Editing a nanobody against an HPt domain protein

The surface covered by the nanobody was mostly helical, a patch of leucine, isoleucine and phenylalanine bordered by charged side chains and a short acidic loop. It belonged to a histidine-containing phosphotransfer (HPt) domain-containing protein from Oligoflexales.

Target sequence: MSVAVRKEQFEDHPILDAAKLQSIKDLADGDDEFFSELTDLFFERAPLLLGEMQSSLSEADAGKFERSSHALKGTSGNLGAMKMMKICEELETMGRNNSLDGAQDLLDELQQIYPLTEKELKDHWL

Starting nanobody: QVKLEESGGGLVQAGGSLRLSCAASERISNIQVTAWFRQAPGAEREFVAVIFSRSGRTYYADSVKGRFTISRDNAKVTVYLQMNNLKREDTAVYFCAVDGGSGSSSSDGFLDYWGQGTQVTVSS

Backbone model:
Amino acid sequence: MSVAVRKEQFEDHPILDAAKLQSIKDLADGDDEFFSELTDLFFERAPLLLGEMQSSLSEADAGKFERSSHALKGTSGNLGAMKMMKICEELETMGRNNSLDGAQDLLDELQQIYPLTEKELKDHWL
Amino acid sequence: QVKLEESGGGLVQAGGSLRLSCAASERISNIQVTAWFRQAPGAEREFVAVIFSRSGRTYYADSVKGRFTISRDNAKVTVYLQMNNLKREDTAVYFCAVDGGSGSSSSDGFLDYWGQGTQVTVSS
Repeated sequence: MSVAVRKEQFEDHPILDAAKLQSIKDLADGDDEFFSELTDLFFERAPLLLGEMQSSLSEADAGKFERSSHALKGTSGNLGAMKMMKICEELETMGRNNSLDGAQDLLDELQQIYPLTEKELKDHWL
Repeated sequence: QVKLEESGGGLVQAGGSLRLSCAASERISNIQVTAWFRQAPGAEREFVAVIFSRSGRTYYADSVKGRFTISRDNAKVTVYLQMNNLKREDTAVYFCAVDGGSGSSSSDGFLDYWGQGTQVTVSS
């Protein structure tokens, strides 16, 4: 499957799931510090995991690639970052199957989506 | 696979105290968020308290602020919920939950792993 076809595959997923984010934001009776600390954890973890995914891909370490993809999938899904989560799910599957052809293109796309996700969170939710 | 086990529930008179514990079945080095939720019969599950492992910061639902305290032990293996000045309205099954990184899309929000729950019953 080409990179262009995979990019269209993910276009149906929003950068952020607004309903899920609102339900999370309403926890702790809408405490803004709770929500901001939760998003700060994501802002700390996501770049580290992206770096781990890149280094593991460069080393052809499919097991490490799978585990770091799985971790970023979880962190993204927990905040409703659905586009990132779905890309990570595909990358995780590639690592699990030890079939990394095309993984670099998807990781490049993920690295472009992360700053858009960060900006959307900062501009509309924080 | 991570399994969580709550303990410390029971029957207590209003005004009394209980201490709940939540333990993971194995060491989990990347747990960064642990929370307590509760569910009364016929009600939706509601947030109670959360602790962030790295910062140690805690956040509470307004209904329990000043009465409940979430904490971790020095080994960072067990999380506690100290419940003081208990009220009849606190009667519920209490669940602990953690961020385990799986990306669950469950209706429970941002946490992946949940315990089976422990019953707390506050009598008048």

Structures and changes in binding alike were computed, not measured. Numbering ran sequentially along each chain, without an antibody scheme. Every edit was made to the best nanobody so far, called the template.

At the start, binder V50, F52 and Y59 in CDR2 and F110 in CDR3 gathered around target F34, while framework F37 and F47 lay against target L27. Binder R54 and D99 formed salt bridges with target E44 and R45, respectively.

Design 1, S55->R + G103->I, left the predicted hold on the target far looser. Binder S55 had hydrogen-bonded to target E37, and G103 in CDR3 had grazed target K73 and G74. The variant could not be placed reliably, so crowding by the larger side chains was only a guess.

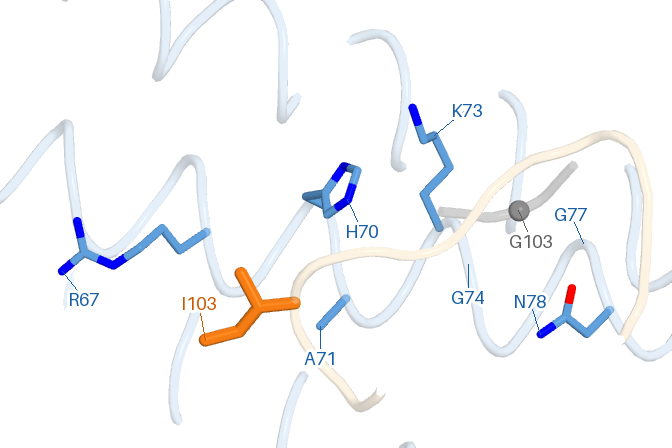
G103->I on the earlier pose near target H70, K73 and G74, with the old residue gray, the new orange and the target blue. Dashes in these pictures mark polar contacts in a single prediction; the text follows the consensus of the predictions, so the two can differ.

Design 2, G100->A + S104->N, likely enhanced binding, according to the model. Neither glycine nor alanine at binder position 100 made steady contact, and the new N104 only brushed target H70. The contacts explained little, though alanine may have steadied CDR3. This became the template.

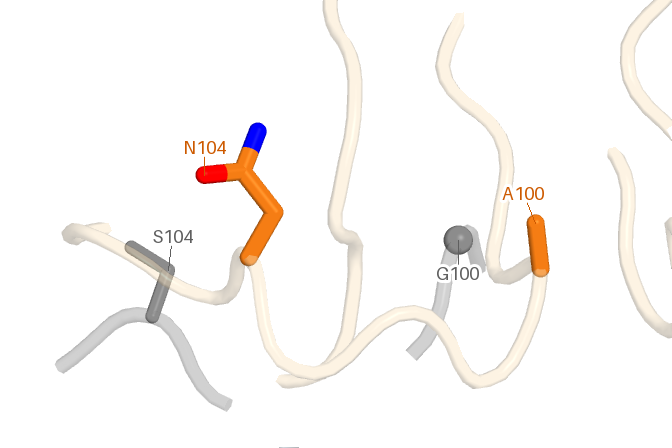
G100->A + S104->N on the new pose, with no target residue close enough to draw.

Design 3, V50->Y + Y59->L + G103->Y, was a large predicted setback. Binder Y59 had rested against target D31, E33 and F34 and hydrogen-bonded to E37, and leucine did none of this. Binder Y50 added target L27, while position 103 traded a backbone hydrogen bond to target H70 for packing against M82 and M85. The pose shifted, and the new contacts apparently did not repay the losses.

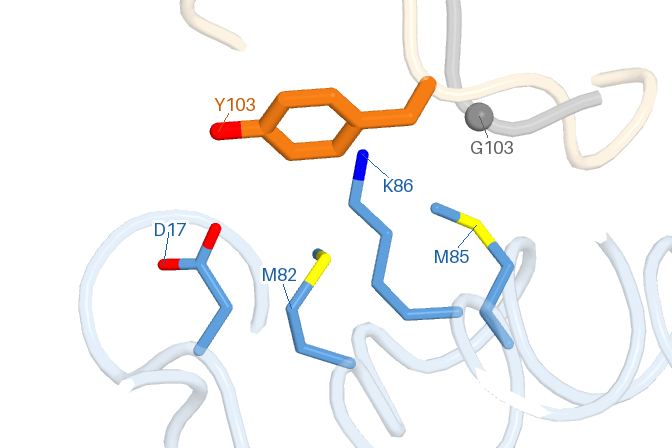
G103->Y on the new pose beside target M82 and M85.

Design 4, F52->L + R54->A, was modelled to bind less tightly than the template. Binder L52 kept target F34, E37 and L38 but no longer reached L41. Binder A54 touched that leucine in a shifted pose, but had no charge to pair with target E44. Either loss could have mattered.

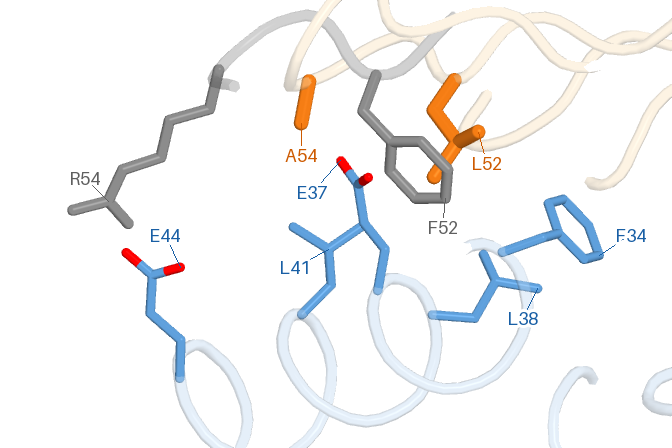
F52->L + R54->A with target F34, E37, L38, L41 and E44.

Design 5, Y59->P + G109->E, greatly loosened the computed hold. No dependable pose emerged. Proline removed the ring and hydroxyl that had met target F34 and E37 and may have distorted the strand, while glutamate replaced a glycine that had skimmed target K20 and N78.

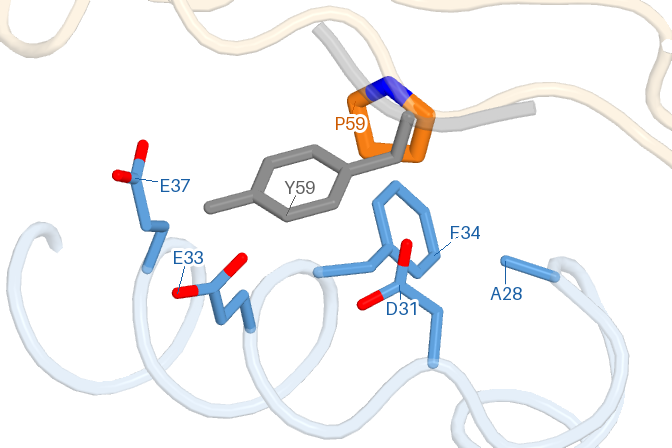
Y59->P with target D31, E33, F34 and E37.

Design 6, F52->L + G109->L, likely diminished binding sharply, by the model's account. Binder L52 kept only target E37, giving up hydrophobic F34, L38 and L41, and binder L109 hardly reached target K20. Binder F110 also lost its backbone hydrogen bond to target N78. Leucine seemed a poor substitute for the broad ring at 52.

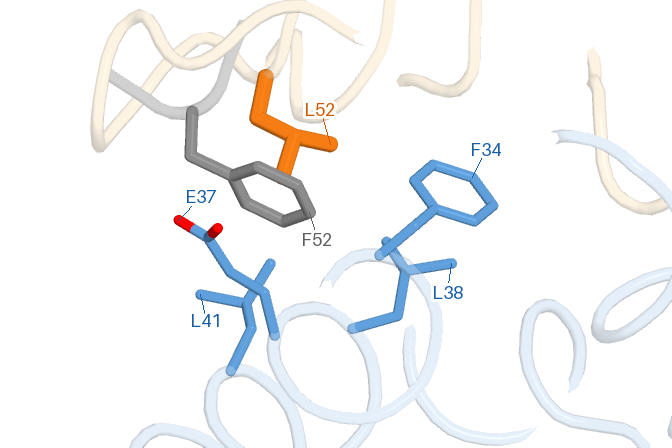
F52->L with target F34, E37, L38 and L41.

Design 7, N30->D + G109->E, was a neutral change in the prediction and was not kept. Binder position 30 in CDR1 lost a faint contact with target R45, and E109 skimmed target K20 and N78 just as glycine had. That tolerance pointed to proline as the trouble in design 5.

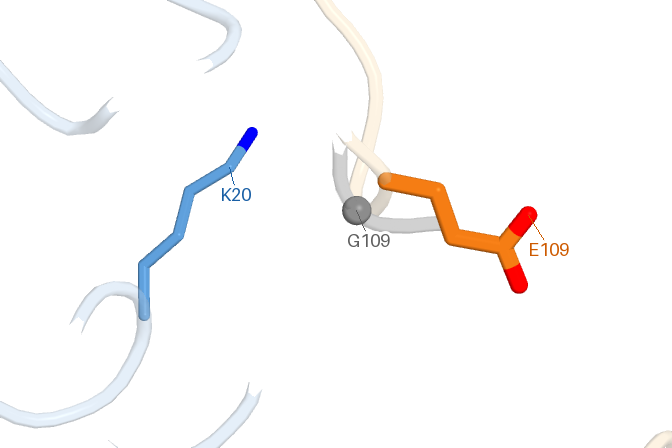
G109->E beside target K20.

Design 8, R54->K + G109->L, was predicted to bind more tightly than the template and replaced it. Lysine, still positive, preserved the salt bridge to target E44. Binder L109 now lay against target L27 and made a backbone hydrogen bond to K20, while binder S107 gained a hydrogen bond to target N78. Extra hydrophobic cover plausibly helped, though neither edit was tested alone. F52->L now looked the likelier cause of the decline in design 6.

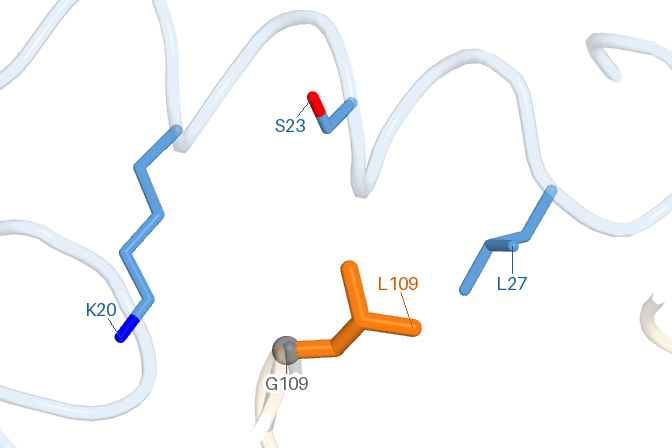
G109->L with target K20, S23 and L27.

Design 9, Q32->W + G101->E + F110->T, left the expected grip much weaker. Binder F110 had nestled among target I24, L27, F34 and L38, whereas threonine only hydrogen-bonded to target N78. Binder E101 also sat near the like-charged target E52. Lost packing and repulsion probably outweighed the contact that binder W32 added with target E44.

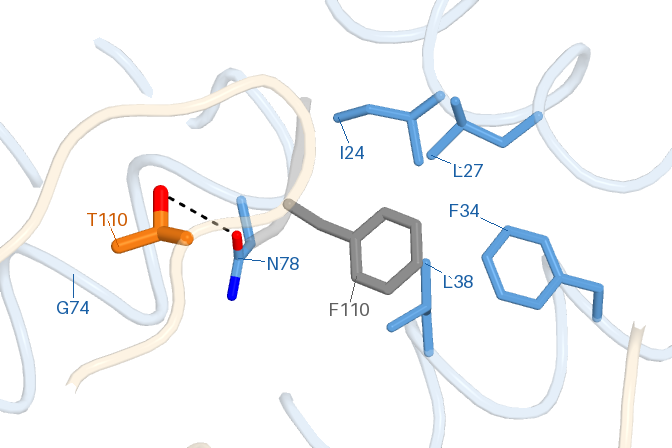
F110->T with target I24, L27, F34, L38 and N78.

Design 10, F52->L + S102->R + D112->T, likely cut binding severely, the model indicated. Binder F52 had covered target F34, E37 and L38, the S102 backbone had hydrogen-bonded to target H70, and D112 to target N78. Without a trustworthy pose, the effects could not be separated.

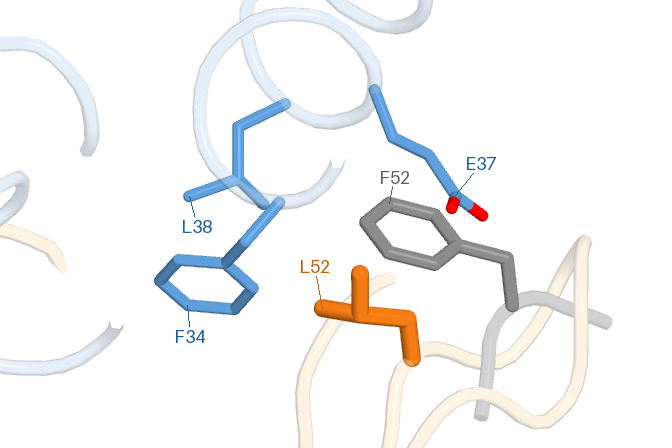
F52->L with target F34, E37 and L38.

Design 11, F52->H + D112->S, amounted to a major computed setback. Its placement was uncertain. Histidine kept a ring at binder position 52, but perhaps one too polar for target F34 and L38, and serine may have been too short to reach target N78.

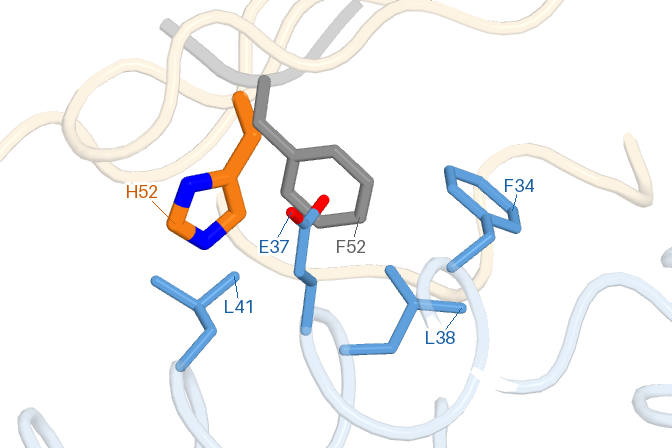
F52->H with target F34, E37, L38 and L41.

Design 12, F52->V + F110->S, gave a complex predicted to be far weaker than the template's. Both binder rings that had lain against target F34 and L38 were gone, and no convincing pose remained. The small replacements presumably left that hydrophobic patch poorly covered.

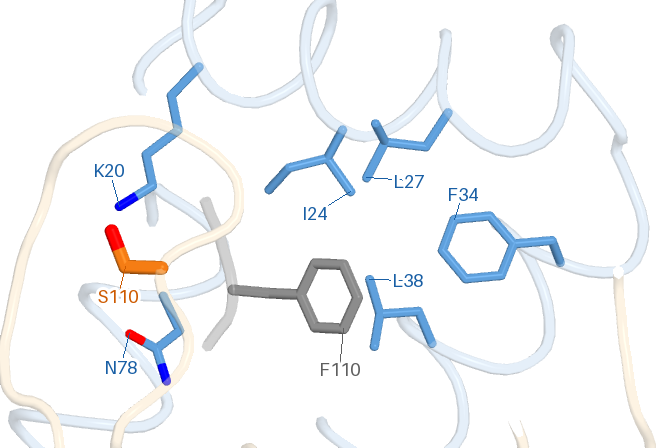
F110->S on the earlier pose with target I24, L27, F34 and L38.

Design 13, Y59->L + N104->Q, made the modelled hold far looser. The pose was unresolved, but binder N104 had only brushed target H70, so suspicion fell on losing Y59, whose hydrogen bond to target E37 a leucine side chain could not supply.

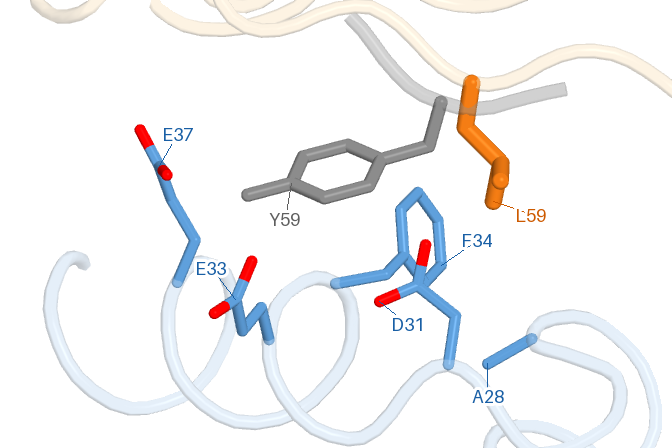
Y59->L with target D31, E33, F34 and E37.

Design 14, R57->K + L109->F + F110->Y, likely weakened binding greatly, going by the prediction. Binder K57 kept a salt bridge to target E37, but binder Y59 lost its hydrogen bond there. Binder Y110 retained only target N78, while F109 took over target L27, F34 and L38. The added hydroxyl may have suited that oily site poorly, or the neighbouring ring may have displaced it.

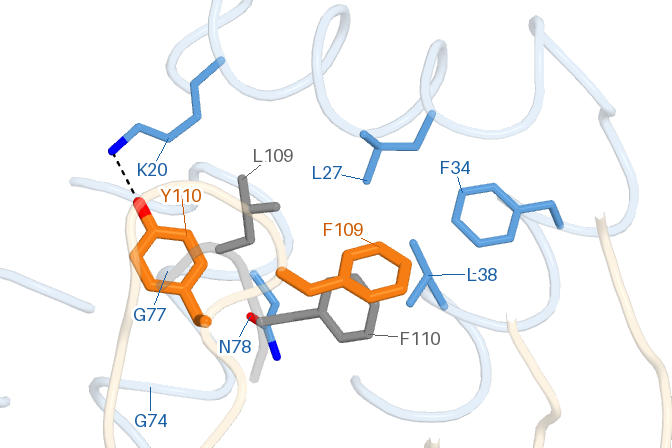
L109->F + F110->Y on the new pose with target L27, F34, L38 and N78.

Design 15, Y59->N + D112->N, came out as a steep predicted setback. It had no reliable pose. Asparagine could offer hydrogen bonds but not the tyrosine's broad contact with target D31, E33 and F34, and binder position 112, a partner of target N78, lost its charge.

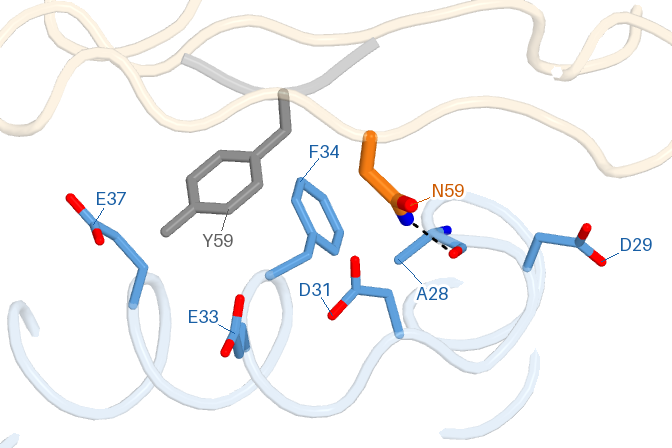
Y59->N with target D31, E33, F34 and E37.

Design 16, F52->P + G103->R, was computed to bind far less tightly than the template. Binder P52 lost target L38, and position 103 left target H70, K73 and G74 to graze M85. The pose shifted and binder R57 lost its salt bridge to target E37, possibly because proline reshaped CDR2 or arginine did not fit.

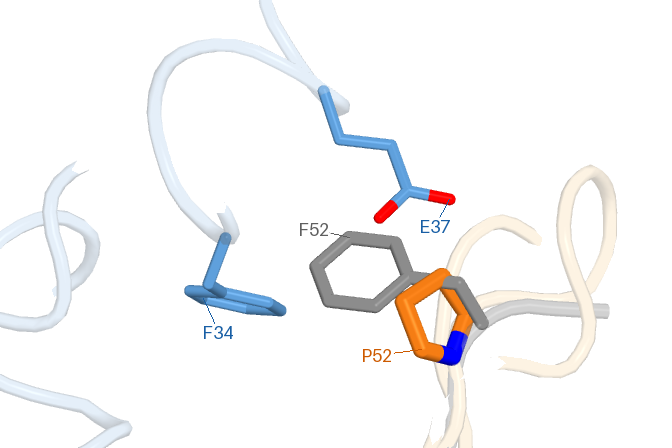
F52->P on the new pose with target F34 and E37.

Design 17, S102->R + N104->S + L111->A, tightened the predicted hold and was kept. Binder position 102 gave up its backbone hydrogen bond to target H70, S104 still only brushed that histidine, and A111 lost a faint touch on target N78, none of which explained the gain. Elsewhere, binder R57 moved its salt bridge from target E37 to E33, and binder K65 paired with target D29 as binder D62 lost its backbone bond there. Better charge pairing may have helped.

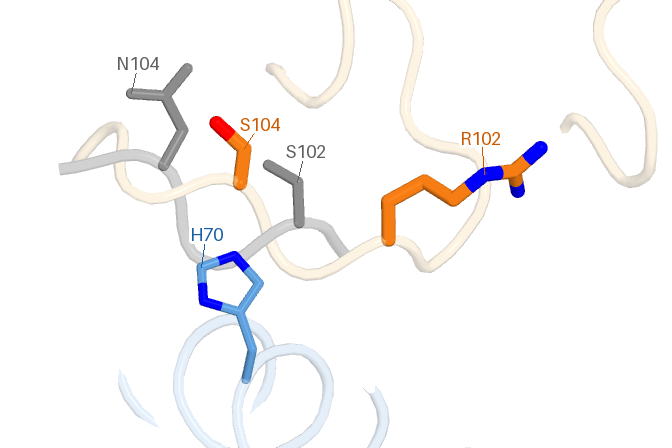
S102->R + N104->S beside target H70.

Design 17 was the best overall, with a confidently modelled interface and far better predicted binding than the start. It carried R54->K + G100->A + S102->R + G109->L + L111->A, position 104 having returned to serine.

Final nanobody: QVKLEESGGGLVQAGGSLRLSCAASERISNIQVTAWFRQAPGAEREFVAVIFSKSGRTYYADSVKGRFTISRDNAKVTVYLQMNNLKREDTAVYFCAVDAGRGSSSSDLFADYWGQGTQVTVSS

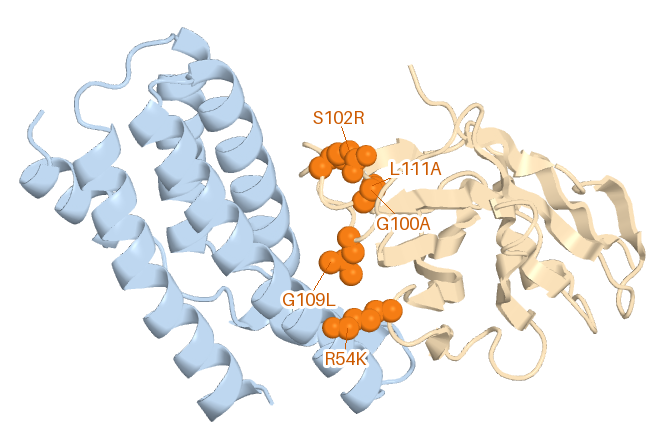
The final complex, with the target pale blue, the binder pale orange and side chains that differ from the start as orange spheres.

The predictions favored aromatic cover around target F34: phenylalanines at binder positions 52 and 110, which also met target L38, and tyrosine at 59, which hydrogen-bonded to target E37. Every design replacing one of these fared worse, although always alongside other edits. Binder F47, V50 and L109 extended the hydrophobic cover, with L109 finally lying against target I24 and N78. Around it, the favored binder offered complementary charges, with K54, R57 and K65 facing target E44, E33 and D29, and D99 facing target R45. Room for change lay mainly in lightly engaged CDR3 positions. The predictions argued against smaller or more polar replacements for the aromatic residues and, less certainly, against bulk at binder positions 55 and 103, losing the positive charge at 54, or placing an acid near target E52.